Interviewer: The target is a PilZ domain-containing protein from Halalkalibacter: MLKRYNRNESFRYEFGQPIKCDIYYEQITDGDRKIKSNAQTGAVINMSPKGLQIHLSTDFLEQNRVKEIECQVKLSSEDILTLNGQIVWRKAYLNGYLYGVFLGDENMEQVIIQELKKYSKSLLNQ

The starting nanobody, numbered sequentially along its chain, is: EVQLVESGGGVVQPGGSLRLSCVASRIIVSEYPMAWYRQTPGNQRDWLATIVDSGELQYADSVKGRFTVSRDNAKNTVYLQMNSLRPEDTALYYCRDFDYDYWGQGTLVTVSS

Predicted starting complex, target first:
């Protein structure tokens, strides 16, 4: 069931089936260089212009003290939606962990809204 | 309709303390991750602290050791105790239920000598 909750803003979209995503974070090598991690496969449970809830099967992010992530996900197009956010909570959940990710970039909110509308419309045409 | 009302802001000297309150209606604060954020003009909102539904506490590095988040389930209220305040803590402070993408009006904290 689609839950929509917004007085003066866009909605939070609960996916009927979680959407596969790739999670990246910044690593610091022994030489103090910053590199992008390898992808960690996860699932997006819900999405709004201001936040993500994701599921990971391991506690990898906590074990590596990750504070910020990049989430790459395809909703209904061939284009990859790249979202950067801050982990603001974590909890154990069944066979893995749920993470709350705050998306602080107001410039991306309209992009997220349009992608969610496109996704929702694509489900009606199936 | 979910409502979150922030209060307790004011003007305080550096090194002072304030306690902010977030009174909720139509949700039970112990059932959701509840978080505090702040915003300065021209900047995006910064996350500060979260109390997870289990009661675990999580903090941004910038406030760890100075700020404490808590809740009183009987009053359906979340608190932010702010100690050792600095001028850079001057901001509009917001409470938020992460699972509902809702912002209130916030409460203003001004730290100045």
């Amino acid at each position: 069931m689609l839950k929509r909750y917004n007085r003066n803003e866009s909605f939070r979209y609960e996916f009927g089936q979680p959407i596969k995503c790739d999670i990246y974070y910044e690593q610091i090598t022994d030489g103090d260089r910053k590199i992008k991690s390898n992808a960690q496969t996860g699932a997006v449970i819900n999405m709004s212009p201001k936040g993500l809830q994701i599921h990971l099967s391991t506690d990898f992010l906590e074990q590596n003290r990750v504070k910020e992530i990049e989430c790459q996900v395809k909703l209904s197009s061939e284009d990859i939606l790249t979202l950067n956010g801050q982990i603001v909570w974590r909890k154990a959940y069944l066979n893995g962990y749920l993470y709350g990710v705050f998306l602080g970039d107001e410039n991306m909110e309209q992009v997220i809204i349009q992608e969610l509308k496109k996704y929702s419309k694509s489900l009606l045409n199936q | 309709e979910v409502q979150l009302v922030e209060s307790g802001g004011g003007v305080v000297q550096p090194g002072g303390s304030l306690r902010l309150s977030c009174v909720a209606s139509r949700i039970i604060v112990s059932e959701y991750p509840m978080a505090w954020y702040r915003q300065t003009p021209g900047n995006q909102r910064d996350w500060l602290a979260t109390i997870v539904d289990s009661g675990e506490l999580q903090y941004a590095d910038s406030v760890k050791g100075r700020f404490t988040v808590s809740r009183d389930n009987a009053k359906n209220t979340v608190y932010l105790q702010m100690n050792s305040l600095r001028p850079e803590d001057t901001a509009l402070y917001y409470c938020r239920d992460f699972d509902y993408d809702y912002w209130g009006q916030g409460t203003l904290v001004t730290v100045s000598s």

All structures here are computed, not measured, as is every verdict on whether binding improves, weakens or holds.

The first round makes D53->E and Q58->F in the binder's CDR2. D53 forms a salt bridge with target K91, and Q58 rests against target W89. What happens?

Designer: The pair ranks better and becomes the reference. E53 keeps the bridge, F58 lies against both W89 and R90, and binder E56 gains a bridge to R90. An aromatic ring plausibly suits those flat side chains, though neither substitution can be credited alone.

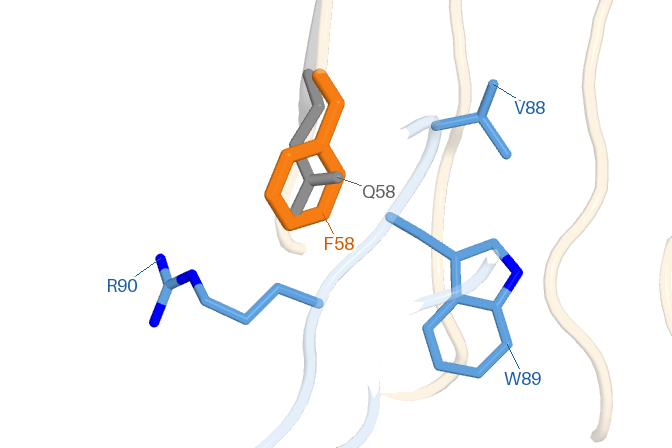
Q58->F beside target V88, W89 and R90, with the old side chain gray, the new one orange and the target blue. Only one of the repeated predictions is pictured each time, with dashes for its possible hydrogen bonds; a bond that most other predictions lack is treated as absent in the text.

Interviewer: Next come R96->E and Y100->N in CDR3. R96 sits near the target's similarly charged R12, while Y100 has no stable contact.

Designer: This ranks far worse, and no reliable binding position emerges. Either substitution, or their combination, could be responsible.

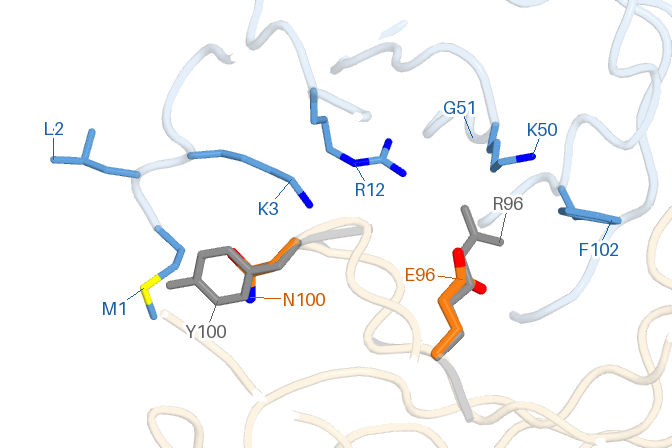
R96->E and Y100->N overlaid on the earlier pose, near target R12, K50 and F102.

Interviewer: What about Y102->V, at a CDR3 tyrosine with no consistent hold on the target?

Designer: It ranks worse. Valine makes no lasting contact either, so the contacts leave the loss unexplained.

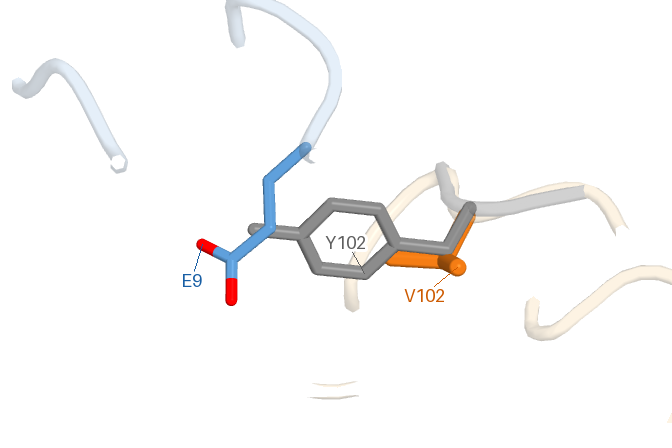
Y102->V near target E9.

Interviewer: Now D99->N with D101->Q, also in CDR3. D99 has a backbone hydrogen bond with target R12; D101 hydrogen-bonds to target S48 and touches K50.

Designer: The ranking is far worse, with the binder's placement uncertain. Both substitutions remove negative charge near basic target residues, which may be the cost.

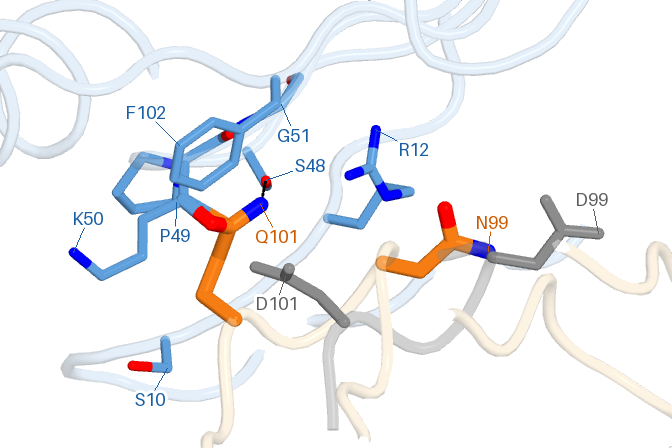
D99->N and D101->Q near target R12, S48 and K50.

Interviewer: The next round combines E53->G and F58->R. E53 pairs with target K91, and F58 covers target W89 and R90.

Designer: That ranks far worse and yields no dependable complex. Glycine cannot form the bridge, and arginine may repel R90, but their effects are not separated.

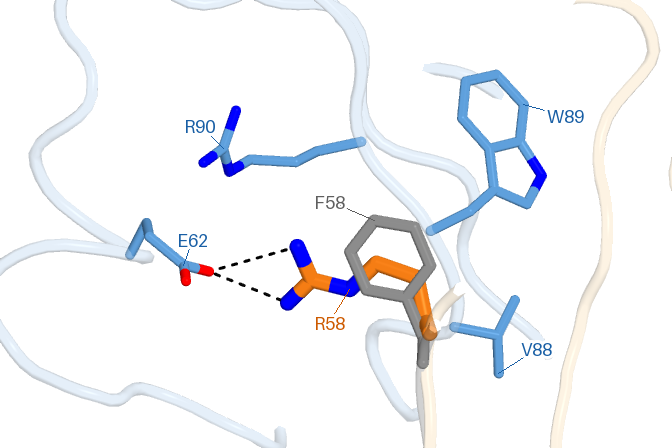
F58->R near target V88, W89 and R90.

Interviewer: And R96->D alone, replacing the positive charge near target R12?

Designer: It comes out worse. Aspartate finds no regular partner, the binder shifts, and its D101 loses the hydrogen bond to target S48. That loss may outweigh any relief from repulsion.

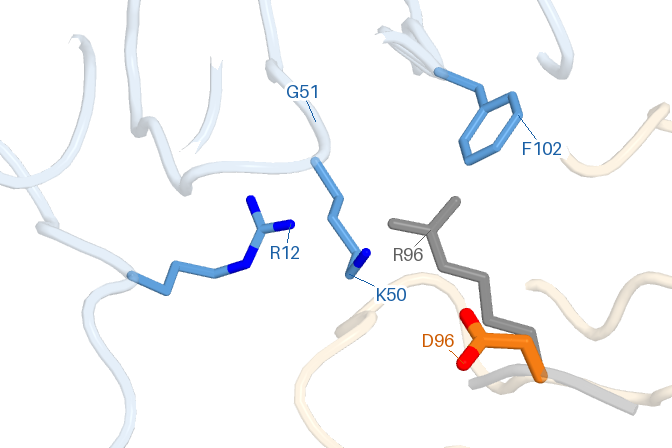
R96->D near target R12, K50 and F102.

Interviewer: In CDR1, P33 sits against target W89. How does P33->A fare?

Designer: Far worse, with no convincing docked arrangement. Proline's ring probably both fits the tryptophan and stiffens the loop.

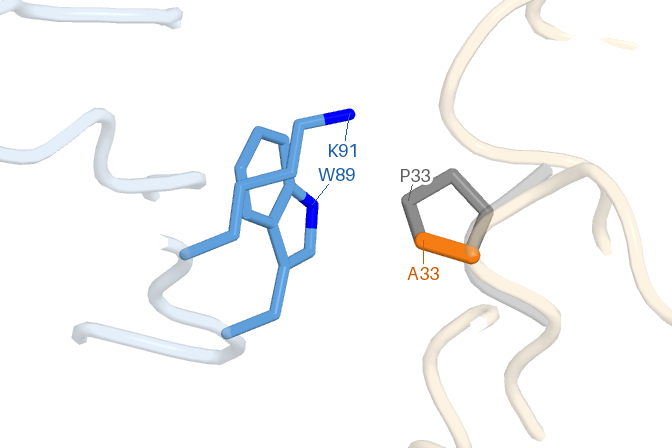
P33->A beside target W89 and K91.

Interviewer: What if that same contact with W89 is changed by P33->E?

Designer: This also ranks far worse, and the binder has no clear placement. Target K91 is nearby, but a negative charge apparently cannot replace the ring.

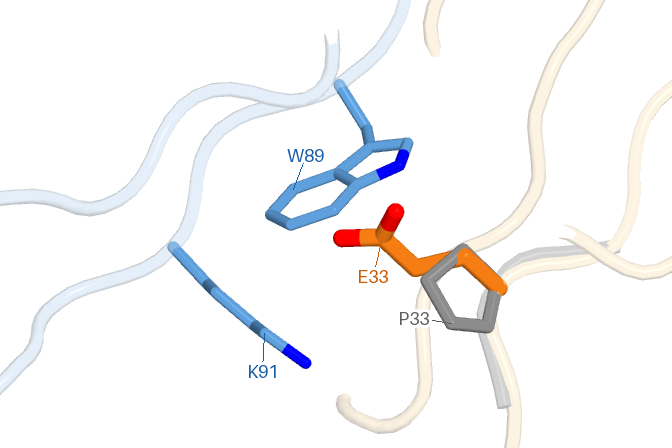
P33->E overlaid on the earlier pose, beside target W89 and K91.

Interviewer: Then there is Y100->K, where the binder's tyrosine lacks a persistent contact.

Designer: It ranks far worse. The binder adopts a different pose, with its lysine just grazing target E106. The tyrosine may help shape CDR3, though the contacts do not establish that.

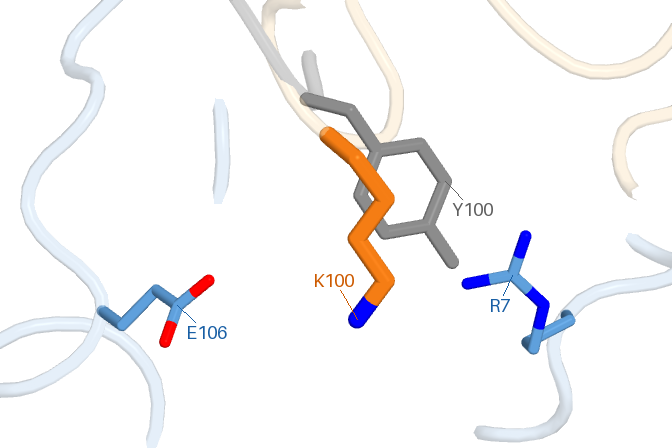
Y100->K near target R7 and E106, with the old binder overlaid on the new pose.

Interviewer: How about R96->E by itself, again at the arginine near target R12?

Designer: This ranks better and becomes the reference. The pose shifts, and E96 has no fixed partner. Easing repulsion may help, but aspartate should do that too, so glutamate's extra length may matter. The result also suggests that Y100->N hurts the earlier pair.

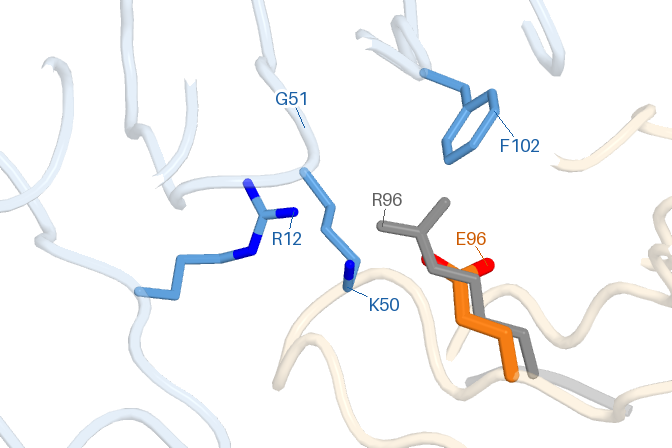
R96->E near target R12, K50 and F102.

Interviewer: I28->L alters a CDR1 residue that makes no sustained contact with the target.

Designer: Small as it is, the substitution ranks far worse and leaves the pose unresolved. Contacts offer no explanation; isoleucine's branching might support the loop.

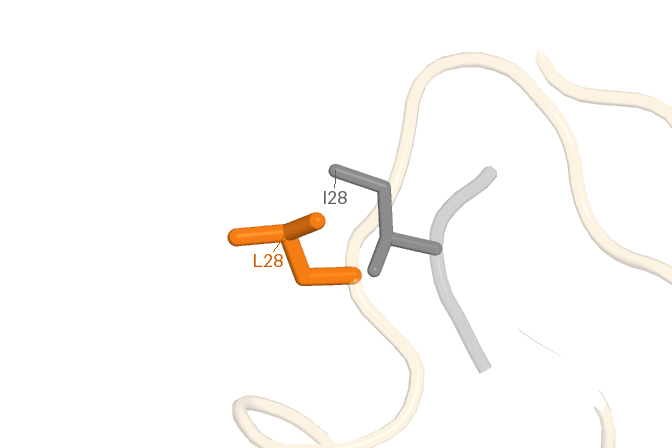
I28->L, with no target residue close enough to draw.

Interviewer: Next, P33->A joins E56->N. P33 touches target W89, and E56, in CDR2, bridges to target R90.

Designer: Together they rank far worse, without a trustworthy pose. P33->A already does that alone on the earlier reference, so this says little about E56.

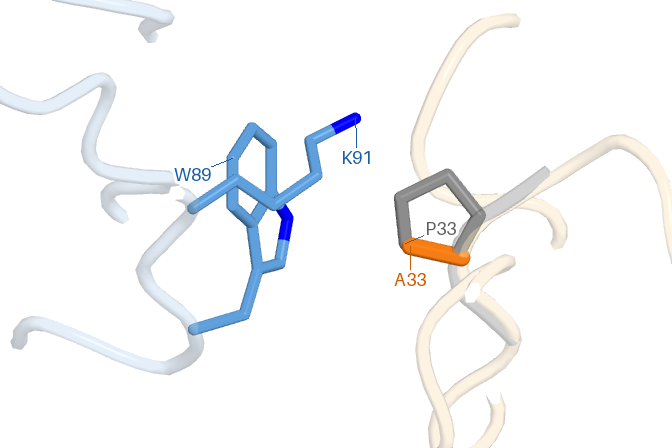
P33->A overlaid on the earlier pose, beside target W89 and K91.

Interviewer: Y102->V returns on the present reference, where the tyrosine brushes target K3.

Designer: Here it ranks far worse, and the complex is poorly defined. So faint a contact hardly explains two losses; the tyrosine may brace the base of CDR3.

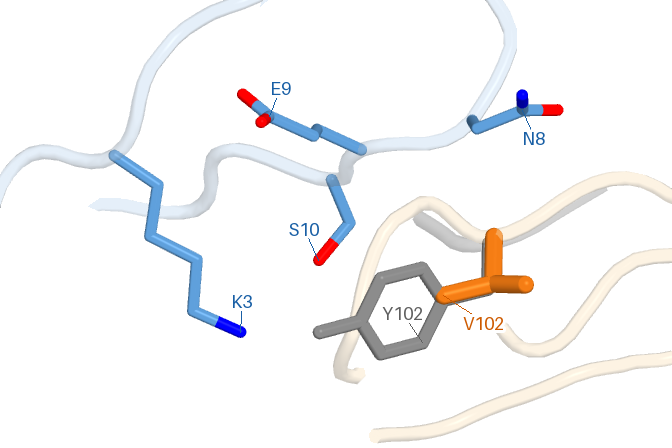
Y102->V overlaid on the earlier pose, near target K3, N8, E9 and S10.

Interviewer: What does Y32->N do? That CDR1 tyrosine has no regular contact with the target.

Designer: It ranks better and is carried forward. N32 has no steady partner either. Elsewhere, binder L92 gains contact with target L2, while binder F98 loses target V101. Any benefit is probably indirect.

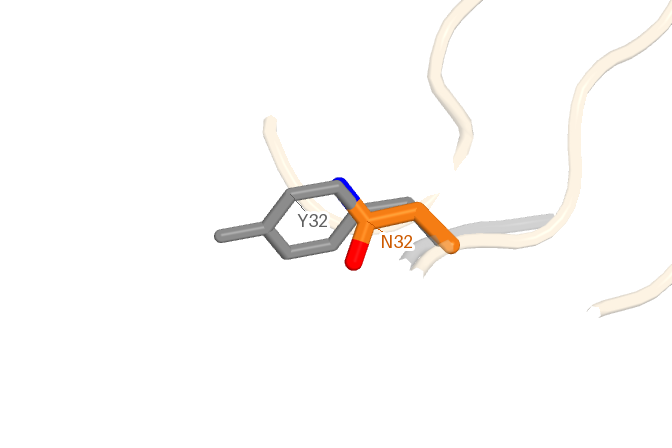
Y32->N, with no target residue close enough to draw.

Interviewer: Now F58->L, at the ring lying against target W89 and R90.

Designer: The result is a worse ranking. Leucine keeps W89 but loses R90, and binder L92 parts from target L2. The broad aromatic face seems better at spanning W89 and R90.

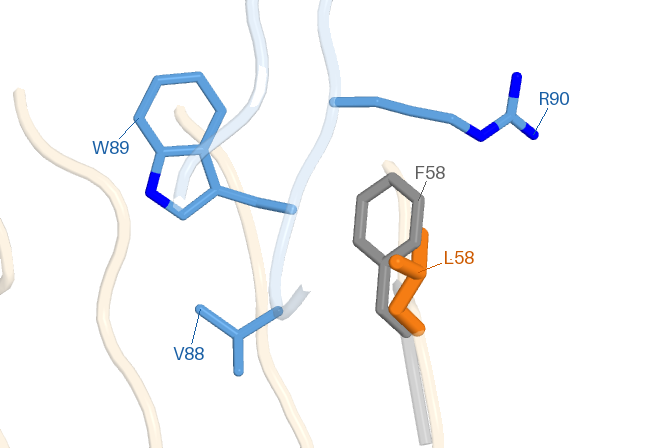
F58->L beside target V88, W89 and R90.

Interviewer: Take E53->D with F98->T. E53 touches and bridges to target K91. F98, in CDR3, nestles against target R12, V88, W89 and G100, with a backbone hydrogen bond to R12.

Designer: They rank far worse. The bridge and backbone bond survive, but both positions lose their packing. The pose shifts, and binder W103 loses target F102. Removing the large ring is the likelier cause, although it is not isolated.

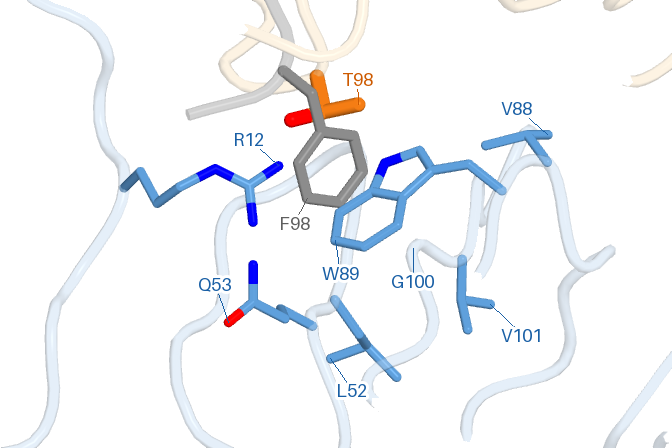
F98->T near target R12, V88, W89 and G100.

Interviewer: Which design ranks best overall?

Designer: The one carrying Y32->N, D53->E, Q58->F and R96->E. It ranks far better than the start, with a confidently predicted interface: EVQLVESGGGVVQPGGSLRLSCVASRIIVSENPMAWYRQTPGNQRDWLATIVESGELFYADSVKGRFTVSRDNAKNTVYLQMNSLRPEDTALYYCEDFDYDYWGQGTLVTVSS

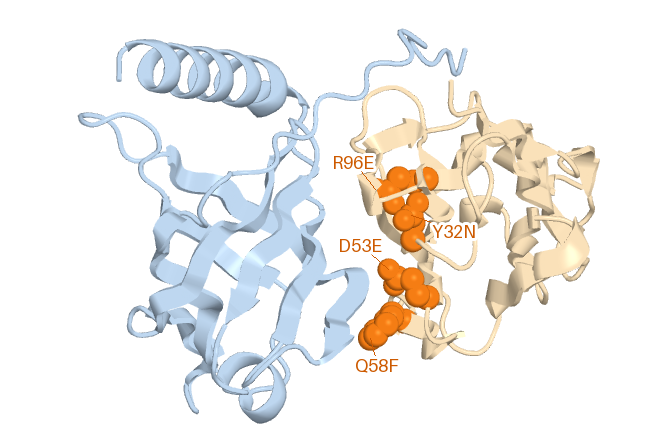
The final complex, with the target pale blue, the binder pale orange and the changed side chains as orange spheres.

Interviewer: What does this target want from a binder?

Designer: The predictions favor rings around the target's V88 to R90 strand: binder proline at 33 and phenylalanine at 58 and, less directly tested, at 98. They also favor acidic binder residues at 53 and 56, facing target K91 and R90, and at 99 and 101, near target R12 and K50, though that evidence comes from paired substitutions.

The binder's framework carries contacts too, all untested: W47 against target Q86 and V88, Y37 and W103 against target F102, and D61 bridging to target K67.

At binder position 96, glutamate is preferred to arginine or aspartate, and at 32, asparagine to tyrosine. The predictions argue against replacing P33, shrinking the interface rings, or treating I28, Y100 and Y102 as free to change because they touch little of the target.